The target was an IS982 family transposase from Bacilli: MRSSKYTEHYTDTFITFKKIMRTVSNIYHNCVPDKIKNRRNTDQLKQRDTVIIACVIWGIINGYTIQRATYRAVCSILFPNGDFPSRSRFTRLSSNLAYTIKIIRYFFIKKLTKGELVGIIDSFPSPL

The starting design was an 84-residue minibinder: SDKKRMKKIKKLLTKIRDKLEKKAKSSKSKKSRKSIEYIMLIAFLIVLDFALYFWKNGGGSGNSEEFKEMAELLKKMMEIVDKI

The site was a largely helical, hydrophobic surface. The binder's second helix lay along it, with Y38 near target C31 and F108, F44 against target V24 and I27, L48 against target I53 and V56, and W55 beside target I66 and Q67. Helix 1 reached the loop around target I120, and helix 3 covered target I20, I60 and I61. All structures and outcomes here were computed predictions, not measurements. Mutations always refer to the binder, and each variant was made from the incumbent, the best design up to that point.

Once A51->I was adopted, the binder was predicted to bind far more tightly. This helix 2 alanine had touched only target I60; isoleucine kept that contact and reached target T65. The larger hydrophobic side chain probably filled spare room at the interface. This variant became the incumbent.

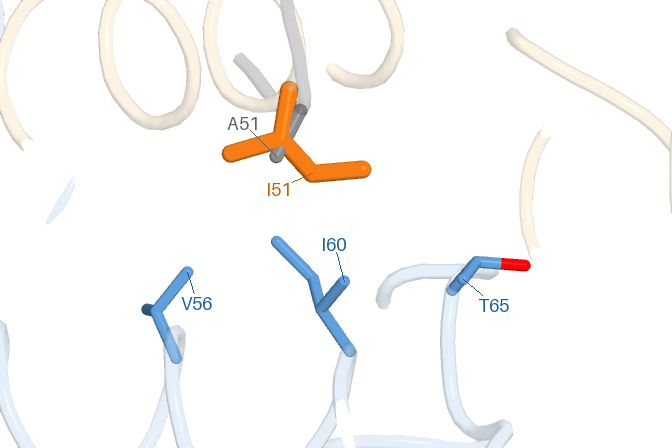
A51->I beside target V56, I60 and T65, with the old side chain gray, the new one orange and target residues blue. Each close-up shows one of several predicted models, with close polar atoms joined by dashes; the text counts only contacts that most of the models share.

The binder bearing K23->M and M78->I was modelled to engage the target more tightly than the incumbent. Position 23, in helix 1, had no persistent contact either way. In helix 3, I78 stayed against target I20 but gave up methionine's contact with target T23. A compact branched residue may suit that spot, though neither mutation was tested alone. Both were carried forward with A51->I.

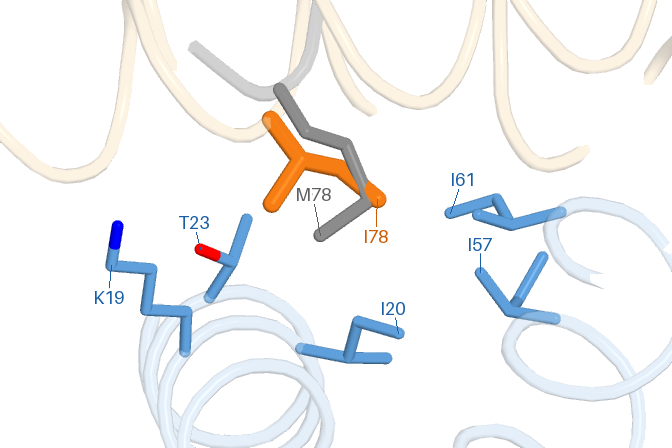
M78->I with target K19, I20, T23, I57 and I61.

The predicted affinity of the N57->K, G60->A variant stayed about level, so the incumbent stood. Position 57 in helix 2 never settled against the target, and the loop glycine had only grazed target I66, leaving little to lose.

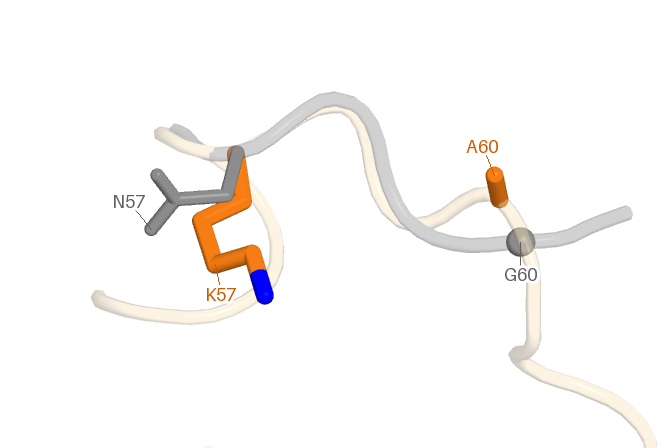
N57->K and G60->A, with no target residue close enough to draw.

With Y53->D, the modelled binder held the target about as firmly, and the mutation was not kept. Neither side chain had a stable contact from this helix 2 position. The salt bridge from binder D49 to target R105 disappeared, suggesting that it was dispensable.

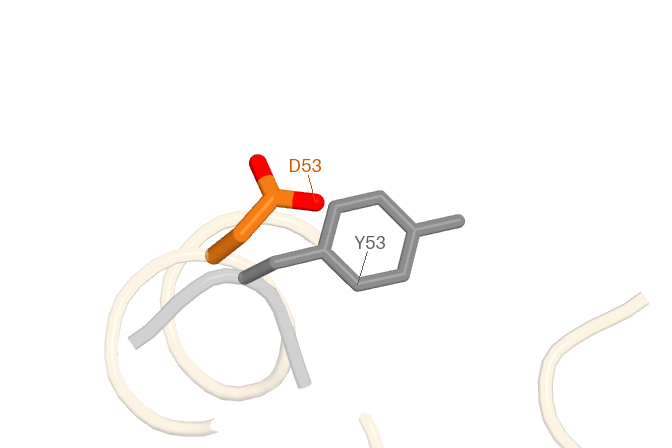
Y53->D, with no target residue near enough to show.

With F67->E, the predicted complex seemed about as tightly bound. The helix 3 ring had rested on target I60, G63 and T65, whereas glutamate touched only the threonine and hydrogen-bonded to it. That bond may have offset the lost packing. F67 stayed.

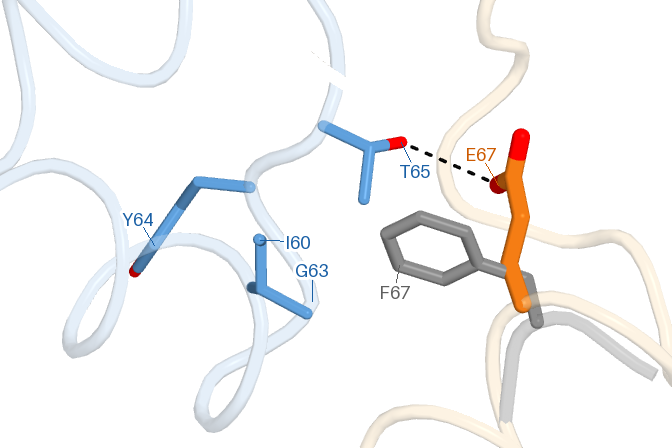
F67->E with target I60, G63, Y64 and T65.

Once E37->K was introduced, the binder was predicted to bind much as before. This helix 2 position still lay against target I27 and N30, while its hydrogen bond moved from target N30 to N26. Those neutral amides can pair with either charge, which may explain the tolerance. The incumbent kept E37.

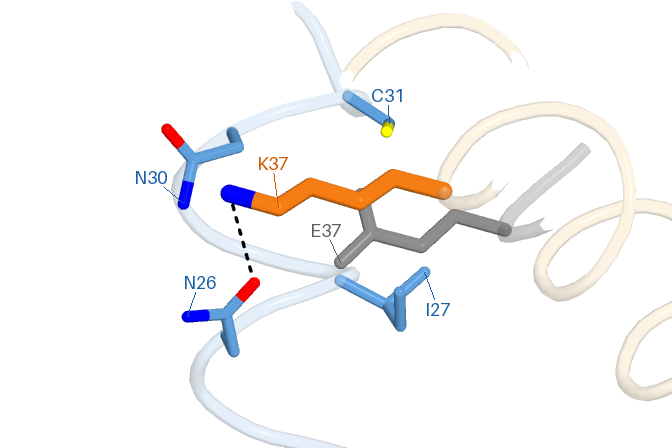
E37->K with target N26, I27, N30 and C31.

The binder bearing F54->Q was expected to engage the target about as tightly as the incumbent, and was set aside. Phenylalanine, late in helix 2, had leaned on target T65, which glutamine only brushed. The ring apparently contributed little.

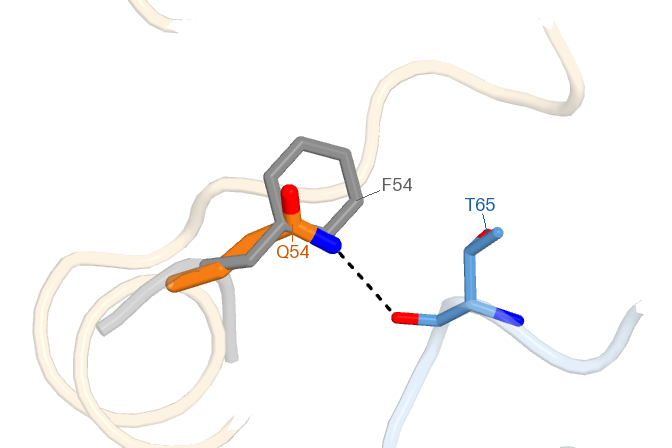
F54->Q beside target T65.

The computed affinity of the L45->E, W55->T variant sank far below the incumbent's. In helix 2, E45 gained a salt bridge with target R105 but lost leucine's contact with target I104, and put a charge beside hydrophobic target I101. W55 had nestled among target V56, I66, Q67, T70 and F90 and hydrogen-bonded to the backbone of target T65; threonine reached only target Q67. The binder also shifted on the site. Either mutation could have done the damage, and both were dropped.

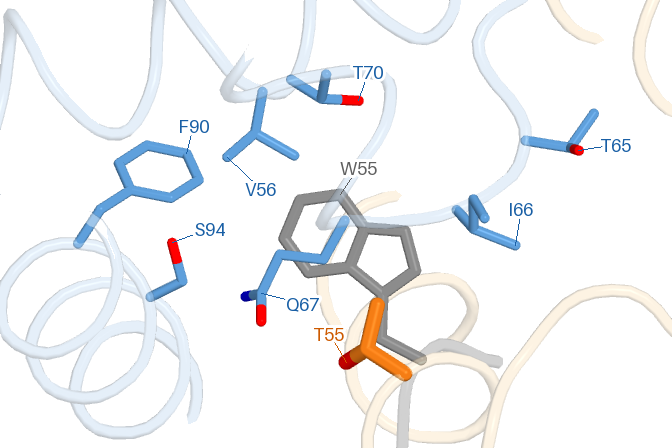
W55->T with target V56, T65, I66, Q67, T70, F90 and S94.

With L41->H and F54->Y, the binder was predicted to hold the target less firmly. L41, in helix 2, had sat against target I27. Histidine also reached target N26 and F108, but binder K34 lost its hydrogen bond to the backbone of target N30. Tyrosine scarcely met target T65. Since position 54 had already tolerated glutamine, histidine was the likelier cause. Neither was kept.

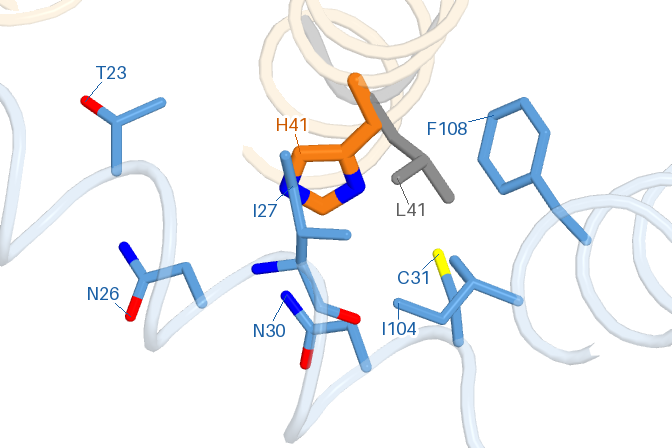
L41->H with target T23, N26, I27, N30, C31, I104 and F108.

With L48->Q, the modelled complex seemed far more loosely bound. Leucine, in the middle of helix 2, had fitted among target I53, V56, I57 and I101. Glutamine kept all but target I57, so the trouble was probably chemical: an amide buried among aliphatic side chains gives up water without finding new hydrogen-bond partners. L48 stayed.

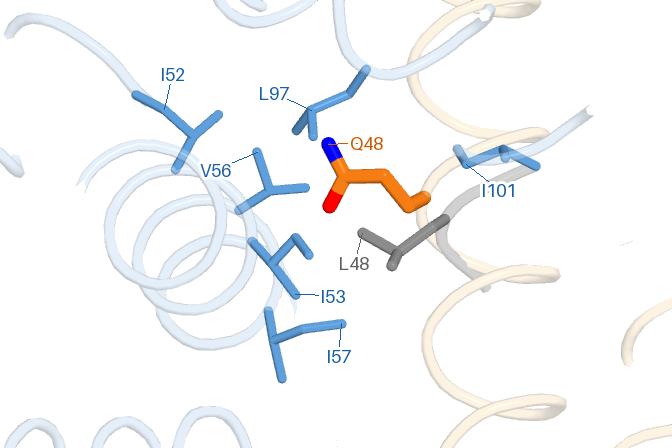
L48->Q with target I52, I53, V56, I57, L97 and I101.

After S35->K, the binder was predicted to bind as before. Serine, early in helix 2, had touched target I120, and lysine merely skimmed it. That contact seemed to matter little, and the incumbent was unchanged.

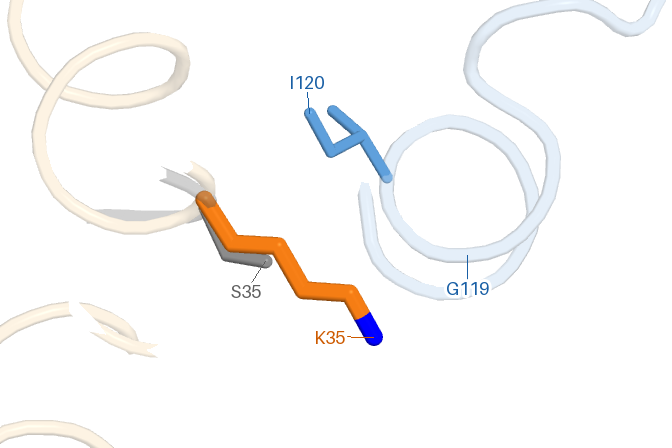
S35->K beside target G119 and I120.

The binder bearing L41->H alone was modelled to engage the target far less tightly than the incumbent, and was discarded. Histidine again added target N26 and F108 to its neighbors, while binder K34 lost its bond to target N30 and binder E37 left target I27. The polar ring probably fitted this greasy patch poorly and unsettled nearby residues. The contacts did not clearly explain why the earlier pairing with F54->Y cost less.

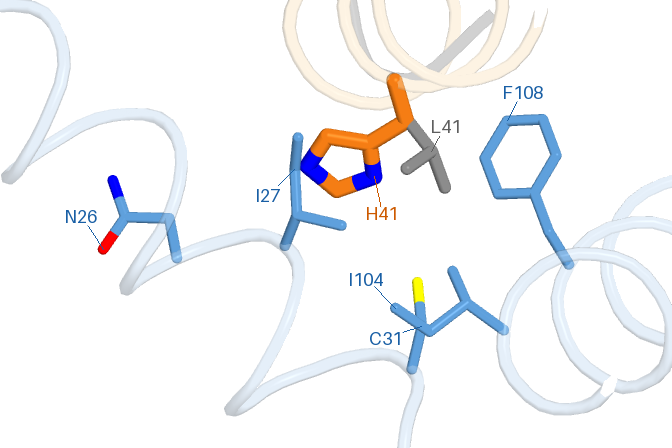
L41->H with target N26, I27, C31, I104 and F108.

The F54->W variant's predicted affinity stayed roughly level with the incumbent's. Tryptophan traded packing against target T65 for a hydrogen bond to that residue's backbone. A bigger ring with a donor apparently offered no net advantage, so F54 remained.

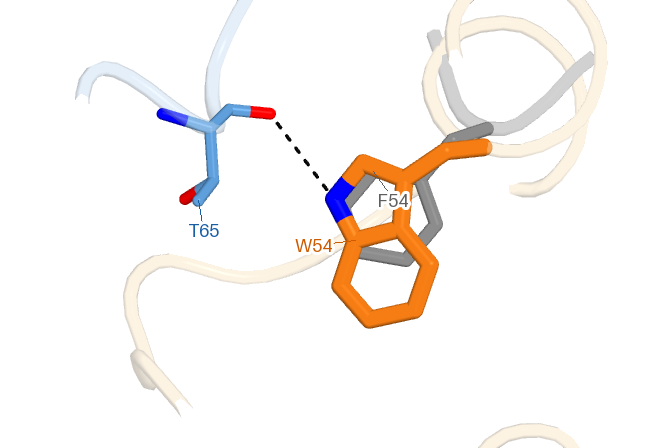
F54->W beside target T65.

With F67->H, the binder was computed to hold the target about as firmly. Histidine kept target T65 but let go of target I60 and G63. As with glutamate, a polar residue seemed adequate here, though it was not carried forward.

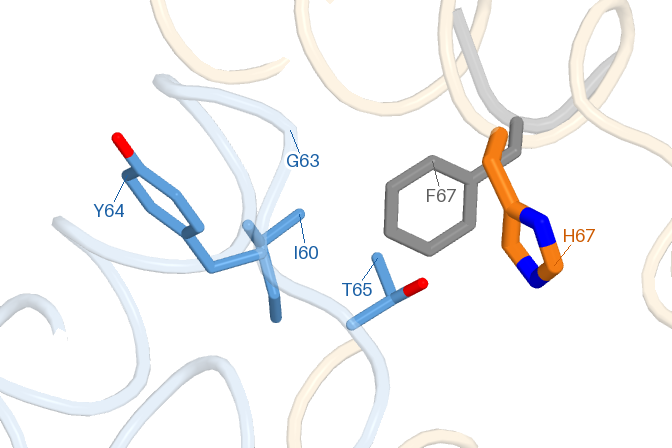
F67->H with target I60, G63, Y64 and T65.

With Y38->L and M40->I, the predicted complex seemed more loosely bound. Y38 had spanned target C31, F108, L117, I120 and I121 and hydrogen-bonded to target K111. Leucine, shorter and lacking a hydroxyl, retained only target F108 and L117. Isoleucine at 40 also lost methionine's contact with target I27. Both helix 2 mutations thinned the interface, so their effects could not be separated, and both were dropped.

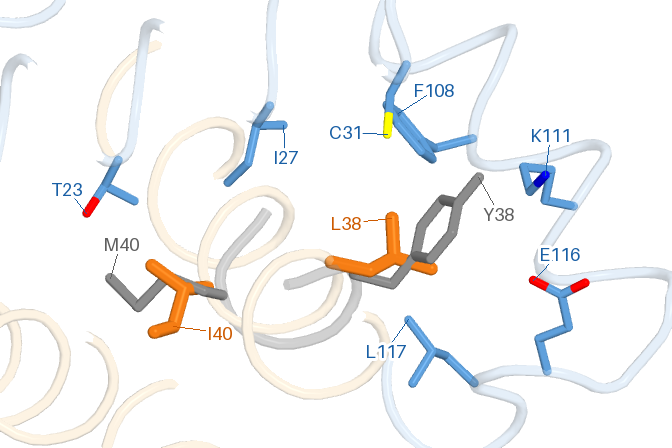
Y38->L and M40->I with target T23, I27, C31, F108, K111, E116 and L117.

Once I78->W was introduced, the binder was predicted to bind more loosely. Tryptophan kept target I20 and added target K19 and I61, but binder K34 and E37 both lost hydrogen bonds to target N30. Extra bulk under helix 3 may have disturbed the seating of helix 2. I78 stayed.

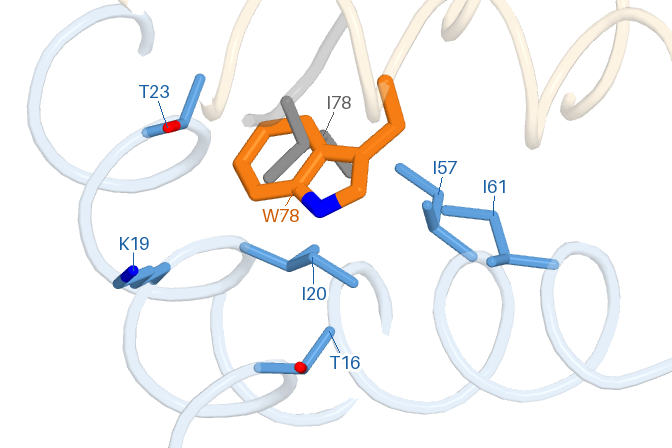
I78->W with target T16, K19, I20, T23, I57 and I61.

The binder bearing F54->P was expected to engage the target about as tightly as the incumbent, and did not replace it. Proline lost the contact with target T65, although the backbone of binder S61 gained a hydrogen bond to that residue. Proline usually strains a helix, but may have been tolerable this near the end.

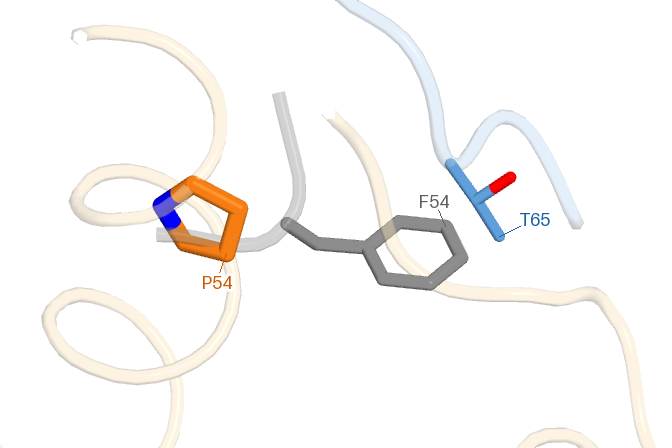
F54->P beside target T65.

The predicted affinity of the Y38->M, W55->Q variant fell below the incumbent's. Methionine kept target C31 and F108 but lost the target's L117, I120 and I121 and the bond to its K111. Glutamine touched target T65 and Q67 without the indole's broad packing or backbone hydrogen bond. Losing aromatic surface probably hurt, though neither mutation was isolated. Neither was kept.

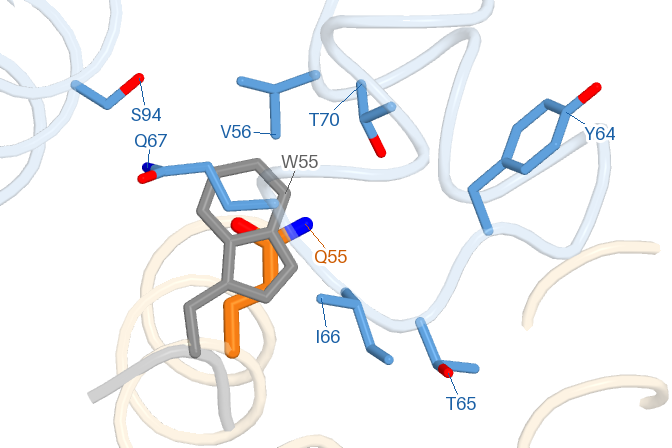
W55->Q with target V56, Y64, T65, I66, Q67, T70 and S94.

With F44->P, the modelled binder held the target far less firmly. Phenylalanine had covered target T23, V24, I27 and I57. The binder moved to a different position, leaving proline against target I57, I60 and I61. Losing the ring and distorting the middle of helix 2 could both have contributed, and the variant was rejected.

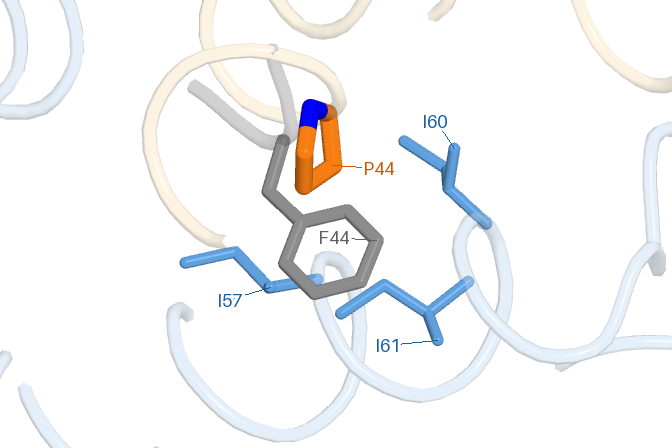
F44->P with target I57, I60 and I61, the old binder overlaid on the new pose.

The best design overall carried K23->M, A51->I and M78->I. It had a confidently modelled interface and was predicted to bind far more tightly than the start. Its sequence was: SDKKRMKKIKKLLTKIRDKLEKMAKSSKSKKSRKSIEYIMLIAFLIVLDFILYFWKNGGGSGNSEEFKEMAELLKKMIEIVDKI

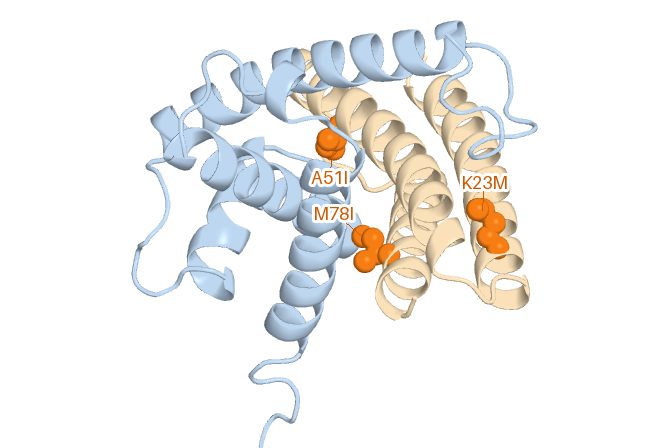
The whole final complex, with the target pale blue, the binder pale orange and the side chains changed by K23->M, A51->I and M78->I as orange spheres.

The predictions favored an unbroken helix 2 with a hydrophobic face toward the target. The clearest evidence was for binder L41 against target I27, F44 across target T23, V24, I27 and I57, L48 in the aliphatic pocket around target I53, and isoleucine rather than alanine at 51, beside target I60. Large aromatics able to hydrogen-bond at binder 38 and 55, and leucine at 45, also looked preferable, though that evidence came only from paired mutations. At binder 78, a moderate-sized hydrophobic residue against target I20 fared better than tryptophan.

Binder positions 35, 37, 53, 54, 57, 60 and 67 accepted substitutions without predicted gain, even where a new hydrogen bond formed. What the predictions disfavored was polar side chains at 41 or 48, proline at 44, excess bulk at 78, and probably any shrinking of the aromatics at either end of the binding helix.